# Changing a minibinder against an archaeal MarR regulator

The target is a MarR family transcriptional regulator from Archaea.

Target sequence: MRISKEKKDKISEQILAYLYSINPKPAFTAHIAREIARDEEFVKKLLMKLKKKGLVTQIKKNPQGIDYSRRIRWKLSSQAYKIYKQNQ

Starting binder: NPPSPGELRRRLQRIANIKPIMAQILAPYMRRRMAAEEAAGGEATEEDLEDDADFVRLLLRILRRFTRNLLSQ

Structure prediction before any mutation:
Amino acid sequence: MRISKEKKDKISEQILAYLYSINPKPAFTAHIAREIARDEEFVKKLLMKLKKKGLVTQIKKNPQGIDYSRRIRWKLSSQAYKIYKQNQ
Amino acid sequence: NPPSPGELRRRLQRIANIKPIMAQILAPYMRRRMAAEEAAGGEATEEDLEDDADFVRLLLRILRRFTRNLLSQ
């Protein structure tokens, strides 16, 4: 991954803004990547870091060897949703 | 020069003090970071420091509108 820190932060915010716009509906990783026009694997890495930070929650399906992008859904954590709602 | 581990912790604490909702996000993160640091012998890894710095930048970017409003209170 060769993206600058500033661009990574911008894309992370784009992910959060998209998840806010569809809340409470979760979105698959591939769906998020398509909506913000970014590489799916890169978006997945950012989502994992956002989860570690408590900003998103991961909704998993059965781990039976299926395409990970189709089985992992994401939504804002309740705390992150409140931050974005306050900024409205 | 990159910020020291202590300075990154202070910046995260300042962000947590801005609003109660920020503290709700940051308290569990900082607890996990402290537990991981203790398990690793009391020293932060380079990855952990980078994650802390990334978090500071991201939170400030999210809050930029609130920064103007907070100064008016």

All structures and binding changes here are a model's predictions for each variant's interface, not measurements.

## 1. Asp51 to Tyr

Asp51, on the binder's second helix, formed salt bridges with the target's Lys49 and Lys52. Changing it to Tyr was predicted to be severely damaging. The mutant could not be placed reliably, probably because a bulky, neutral ring cannot replace the negative charge between two lysines.

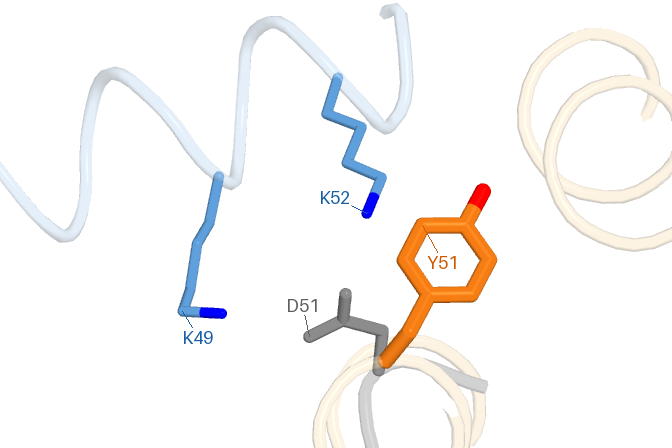
Asp51 to Tyr, overlaid on the earlier pose near Lys49 and Lys52, with the old side chain gray, the new one orange and target residues blue. The close-ups each come from a single predicted structure, whose polar contacts are dashed; only those that persist from model to model count as bonds in the text.

## 2. Ile21 to Tyr, Phe55 to Asp, Arg61 to Gln

The binder's Ile21 rested against target Gln79, Lys82 and Ile83, and its Phe55 against Lys53 and Leu55. Arg61 lay along target Asp9, Lys10 and Glu13, forming a salt bridge with the last. Together, the changes were predicted to be highly damaging, leaving no dependable pose. With two hydrophobic contacts and a charge altered at once, no single change can be blamed.

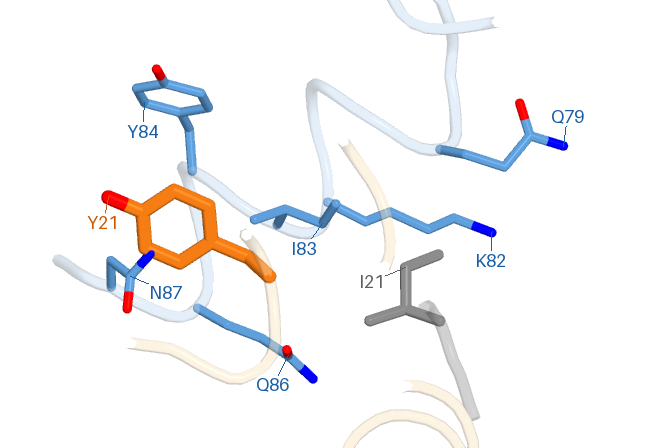
Ile21 to Tyr, overlaid on the earlier pose near Gln79, Lys82 and Ile83.

## 3. Met22 to Leu

Met22, on the binder's first helix, touched the target's Ile83. Leu was predicted to be advantageous, and this mutant became the working design. The contact survived, while binder Asp54 came near the like-charged target Asp9. The contacts do not explain the gain, though the less flexible Leu may suit this hydrophobic spot.

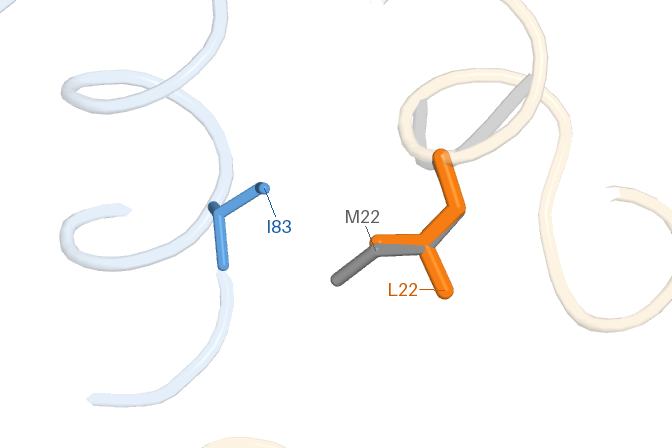
Met22 to Leu beside the target's Ile83.

## 4. Phe55 to Leu

The ring of binder Phe55 lay against the target's Lys53 and Leu55. The prediction for Leu was severely damaging, with no trustworthy binding arrangement. Hydrophobicity alone seems insufficient here: a broad ring may cover the lysine's carbon chain better than Leu can.

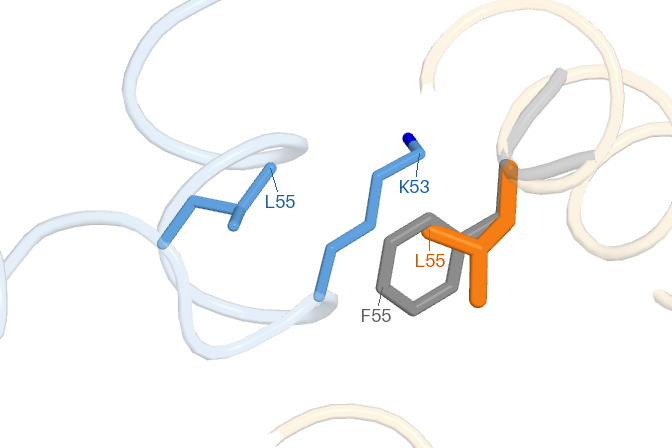
Phe55 to Leu near the target's Lys53 and Leu55.

## 5. Leu60 to Arg

Leu60, on the binder's second helix, had no consistent contact with the target. Changing it to Arg was predicted to be advantageous and was carried forward. Arg made no lasting contact either, so any benefit was presumably indirect.

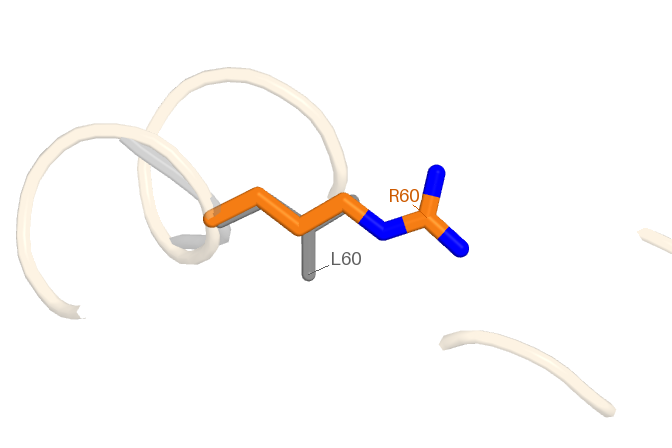
Leu60 to Arg, with no target residue close enough to draw.

## 6. Leu58 to Tyr

Binder Leu58 sat against the target's small Ser12. Tyr was predicted to be strongly damaging, and the complex became uncertain. There was probably too little room for the larger ring.

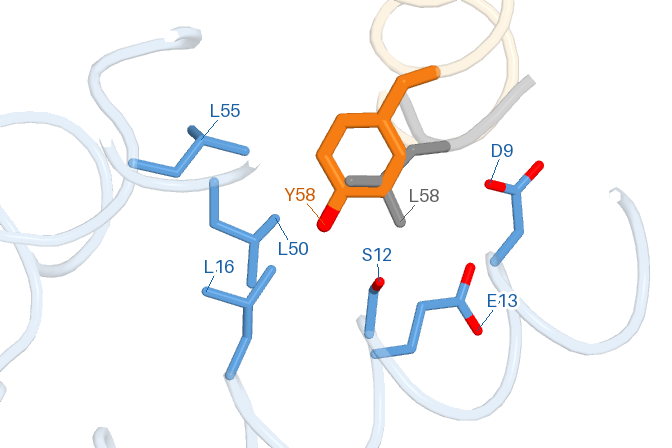
Leu58 to Tyr near the target's Asp9, Ser12, Glu13 and Leu16.

## 7. Phe55 to Leu

In the working design, now carrying Arg60, Phe55 leaned on the target's Lys53. The change to Leu was again predicted to be very damaging. No reliable pose emerged, reinforcing the inference that the ring matters.

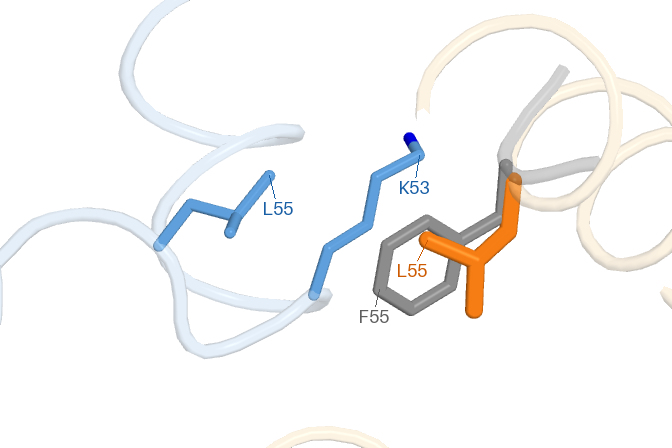
Phe55 to Leu beside the target's Lys53 and Leu55.

## 8. Arg32 to Asn, Phe55 to Leu, Arg61 to Glu

Binder Arg32 hydrogen-bonded to the backbone of target Lys52, Phe55 touched Lys53, and Arg61 paired with Glu13 while contacting Asp9 and Lys10. Heavy damage was predicted, with no clear placement on the target. Glu61 might be repelled by its acidic neighbors, but Leu55 alone had already been enough for such a loss.

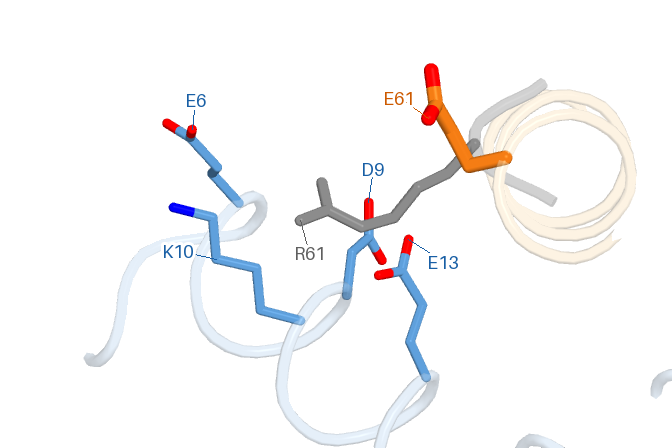
Arg61 to Glu near the target's Glu6, Asp9, Lys10 and Glu13.

## 9. Lys19 to Ser, Asp54 to Phe, Phe66 to Val

Binder Lys19 had no regular target partner. Asp54 formed a salt bridge with target Lys8 and sat near Asp9, while Phe66 touched Ile83 and Asn87. This mutant was predicted to be severely damaging and yielded no credible pose. Losing the salt bridge may have contributed, but the changes cannot be separated.

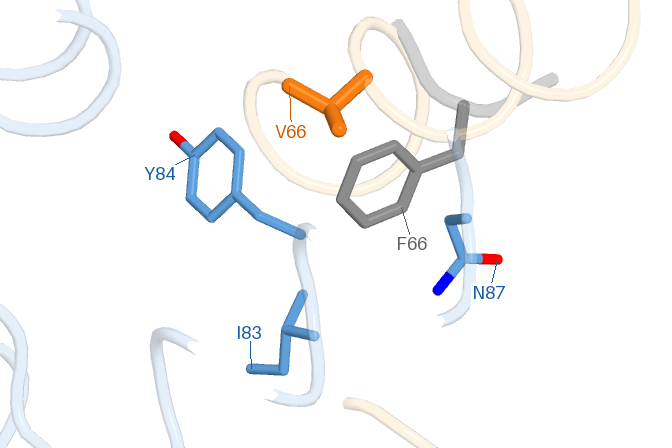
Phe66 to Val, overlaid on the earlier pose near Ile83, Tyr84 and Asn87.

## 10. Pro3 to Phe, Pro20 to Ala, Pro28 to Asp

Pro3 lay in a binder loop, and Pro20 and Pro28 in the first helix; none consistently touched the target. The combination was predicted to be advantageous, and all three changes entered the working design.

Of the new residues, only Asp28 reached the target, grazing Gln79. Binder Arg14, however, now lay against target Gln86 and hydrogen-bonded to the backbones of Gln86 and Gln88. Binder Ile25 lost its contact with Ile83, and Asp54 and Arg57 eased away from Asp9. Proline disrupts helical hydrogen bonding, so the replacements may have let the first helix settle differently, though no change was tested alone.

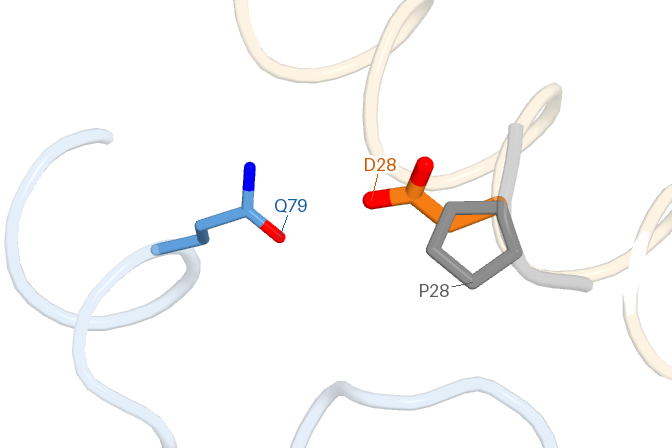
Pro28 to Asp beside the target's Gln79.

## 11. Leu70 to Asn

Leu70, near the end of the binder's second helix, rested on target Asn87. Asn was predicted to be damaging. It gained a hydrogen bond to Asn87, but binder Arg14 and Asn69 lost backbone hydrogen bonds to Gln88 and Asn87, respectively, and Asn17 lost packing against Gln86. Leucine's bulk may steady this whole patch.

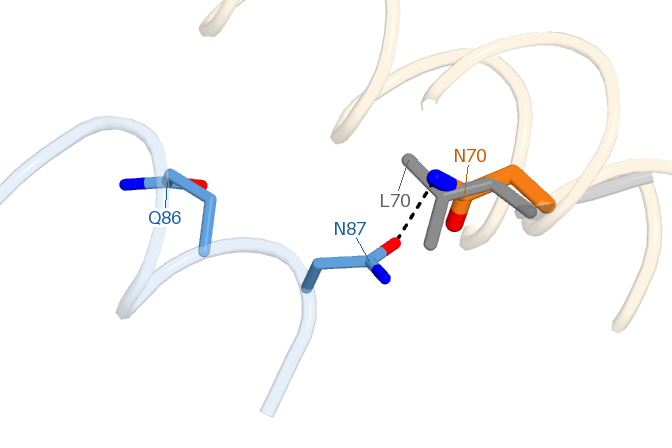
Leu70 to Asn near the target's Gln86 and Asn87.

## 12. Leu70 to Ser

This mutant put Ser in place of the same Leu70 that covered target Asn87. The predicted effect was damaging. Ser only skimmed Asn87, binder Arg14 lost both backbone hydrogen bonds, and Asn17 again lost packing against Gln86. A small polar residue apparently supports these neighbors poorly.

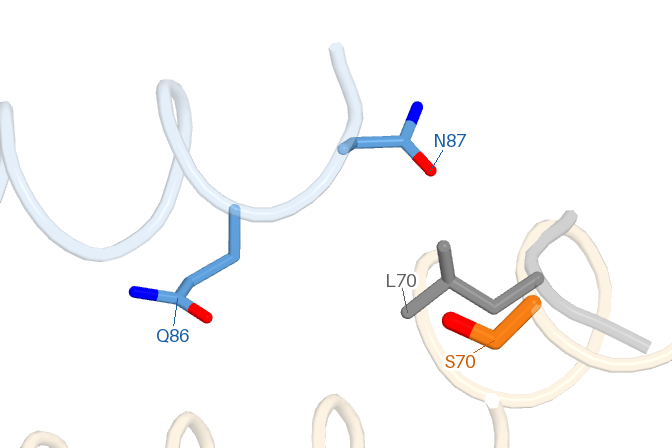
Leu70 to Ser near the target's Gln86 and Asn87.

## 13. Ile25 to Leu, Arg32 to Met, Asp48 to Asn

Binder Ile25 touched target Leu55 and Gln79, Arg32 bonded to the Lys52 backbone, and Asp48 brushed Lys52. The set was predicted to be tolerated, with no clear change, and was not kept. Leu25 touched Gly54 and Gln79, Asn48 still brushed Lys52, Met32 had no stable partner, and binder Phe55 lost contact with target Leu55. The Arg32 hydrogen bond therefore seems dispensable, at least in this combination.

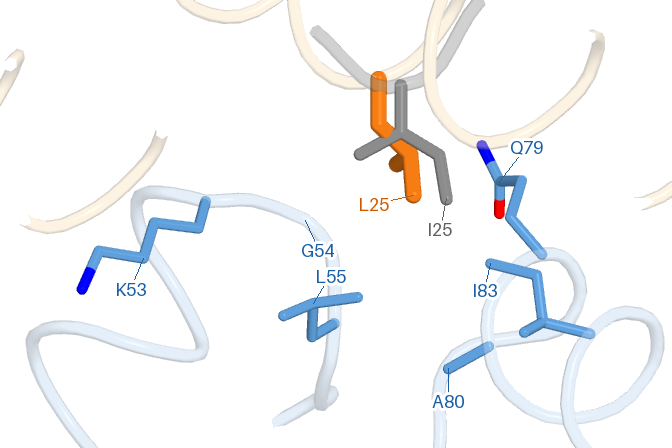
Ile25 to Leu near the target's Gly54, Leu55 and Gln79.

## 14. Arg65 to Met

Binder Arg65 formed a salt bridge with target Glu13. Changing it to Met was predicted to be damaging. Met still touched Glu13 but could not pair with its charge. Binder Arg61 and Ile62 also lost packing there, although Arg57 gained some against Asp9. The salt bridge probably holds this stretch of helix close.

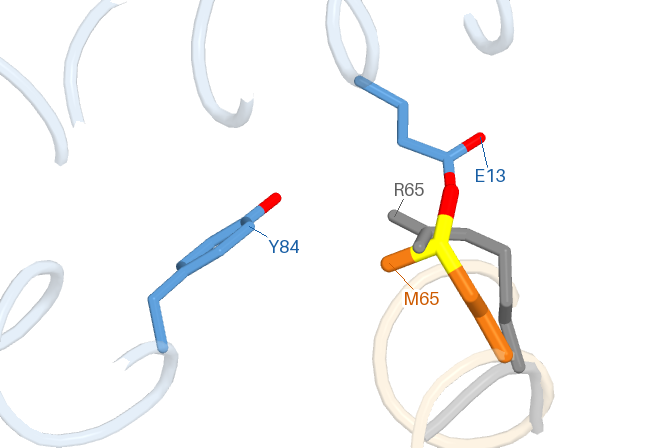
Arg65 to Met near the target's Glu13 and Tyr84.

## 15. Arg61 to Tyr

Binder Arg61 also paired with target Glu13, while lying along Asp9 and Lys10. Tyr was predicted to be tolerated, making little difference, so the working design kept Arg. The ring touched all three residues without a salt bridge; binder Arg57 gained packing against Asp9, and Ile62 lost it against Glu13. Covering this surface may matter more than charge at position 61.

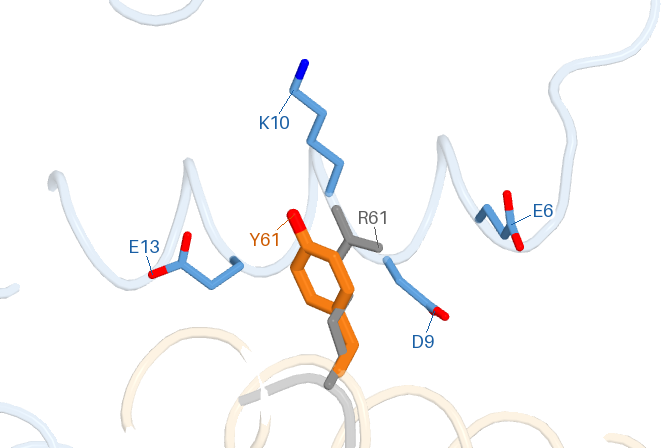
Arg61 to Tyr near the target's Glu6, Asp9, Lys10 and Glu13.

## 16. Arg14 to Tyr, Arg57 to Lys, Leu70 to Thr

Binder Arg14 bonded to the backbones of target Gln86 and Gln88. Arg57 paired with Asp9 and lay against the like-charged Lys5, and Leu70 touched Asn87. A strongly damaging effect was predicted.

Tyr14 and Lys57 only grazed Gln86 and Asp9, respectively, and Thr70 had no persistent contact. Binder Asn17 lost Gln86 and Ile18 lost Ile83, while Asp54 picked up Lys5. Weakening both ends of the interface probably added up, though each change's share is unknown.

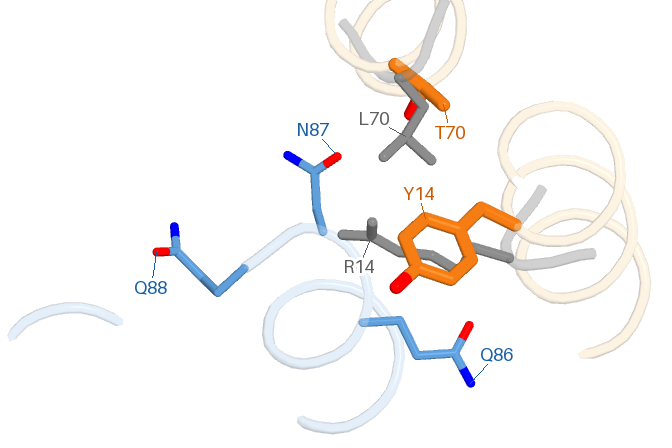
Arg14 to Tyr and Leu70 to Thr near the target's Gln86, Asn87 and Gln88.

## 17. Gln24 to Glu

Gln24, on the binder's first helix, made only glancing contact with target Gln79. Glu was predicted to be tolerated but essentially neutral, and was not adopted. Its contact was just as faint, suggesting that the charge had little to act on.

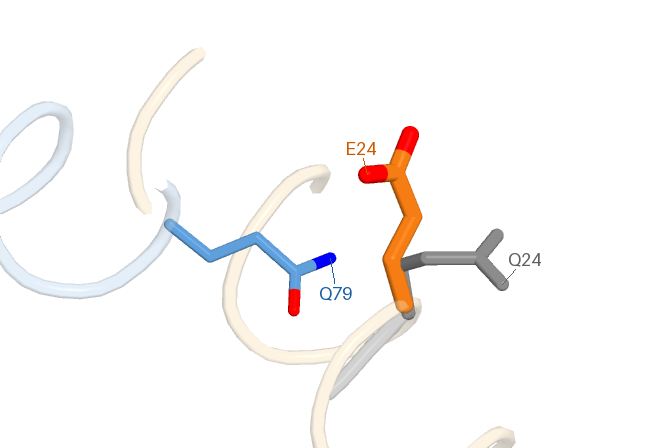
Gln24 to Glu beside the target's Gln79.

## 18. Phe66 to Thr

Binder Phe66 lay against target Ile83, Tyr84 and Asn87. Thr was predicted to be tolerated, without a clear gain, and was not retained. Of those partners it kept only Asn87. Binder Arg14 also lost its bond to Gln86, Glu47 its salt bridge with Lys49, and Phe55 its contact with target Leu55. The contacts do not explain why these losses cost so little.

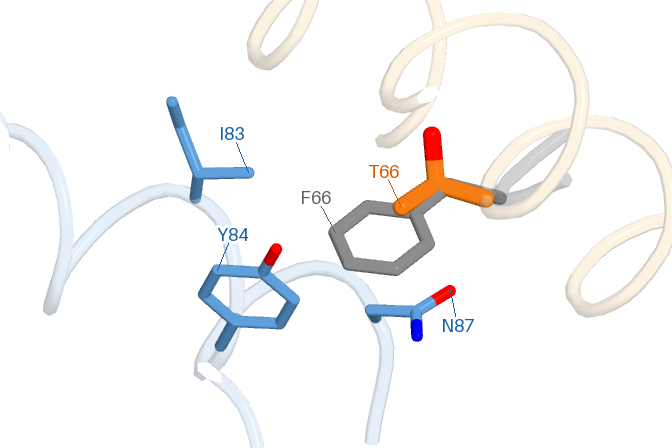
Phe66 to Thr near the target's Ile83, Tyr84 and Asn87.

## What this target wants from a binder

The best design was mutant 10, carrying Phe3, Ala20, Leu22, Asp28 and Arg60. Its modelled interface was confident, and it was predicted to bind far better than the starting design.

Final binder: NPFSPGELRRRLQRIANIKAILAQILADYMRRRMAAEEAAGGEATEEDLEDDADFVRLLRRILRRFTRNLLSQ

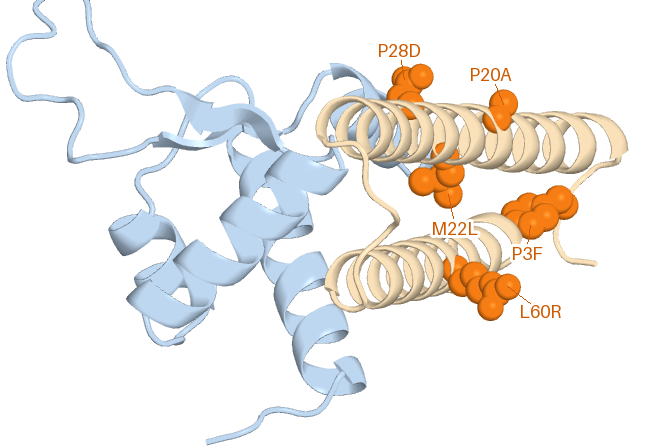
The final complex, with the target pale blue, the binder pale orange and side chains that differ from the start as orange spheres.

The predictions favor a negative charge at binder position 51, facing target Lys49 and Lys52, and a positive one at 65, facing Glu13. They favor Phe at 55 against target Lys53 and Leu55, a compact Leu at 58 against Ser12, and Leu at 70 against Asn87.

In the modelled complex, hydrophobic binder residues at 18, 21 and 22 gathered around target Ile83, with Leu preferred to Met at 22. Binder Arg14, Asn17 and Asn69 hydrogen-bonded to the target's last three residues, and Arg57 paired with Asp9, though these polar roles were never tested singly. Binder positions 24, 61 and 66 allowed some variation, and gains also came away from the interface, with Arg60 and the joint replacement of three prolines.

The predictions argue against removing the charges at 51 or 65, shrinking Phe55, crowding position 58 with a large ring, or putting a small polar residue at 70, even one that adds a hydrogen bond.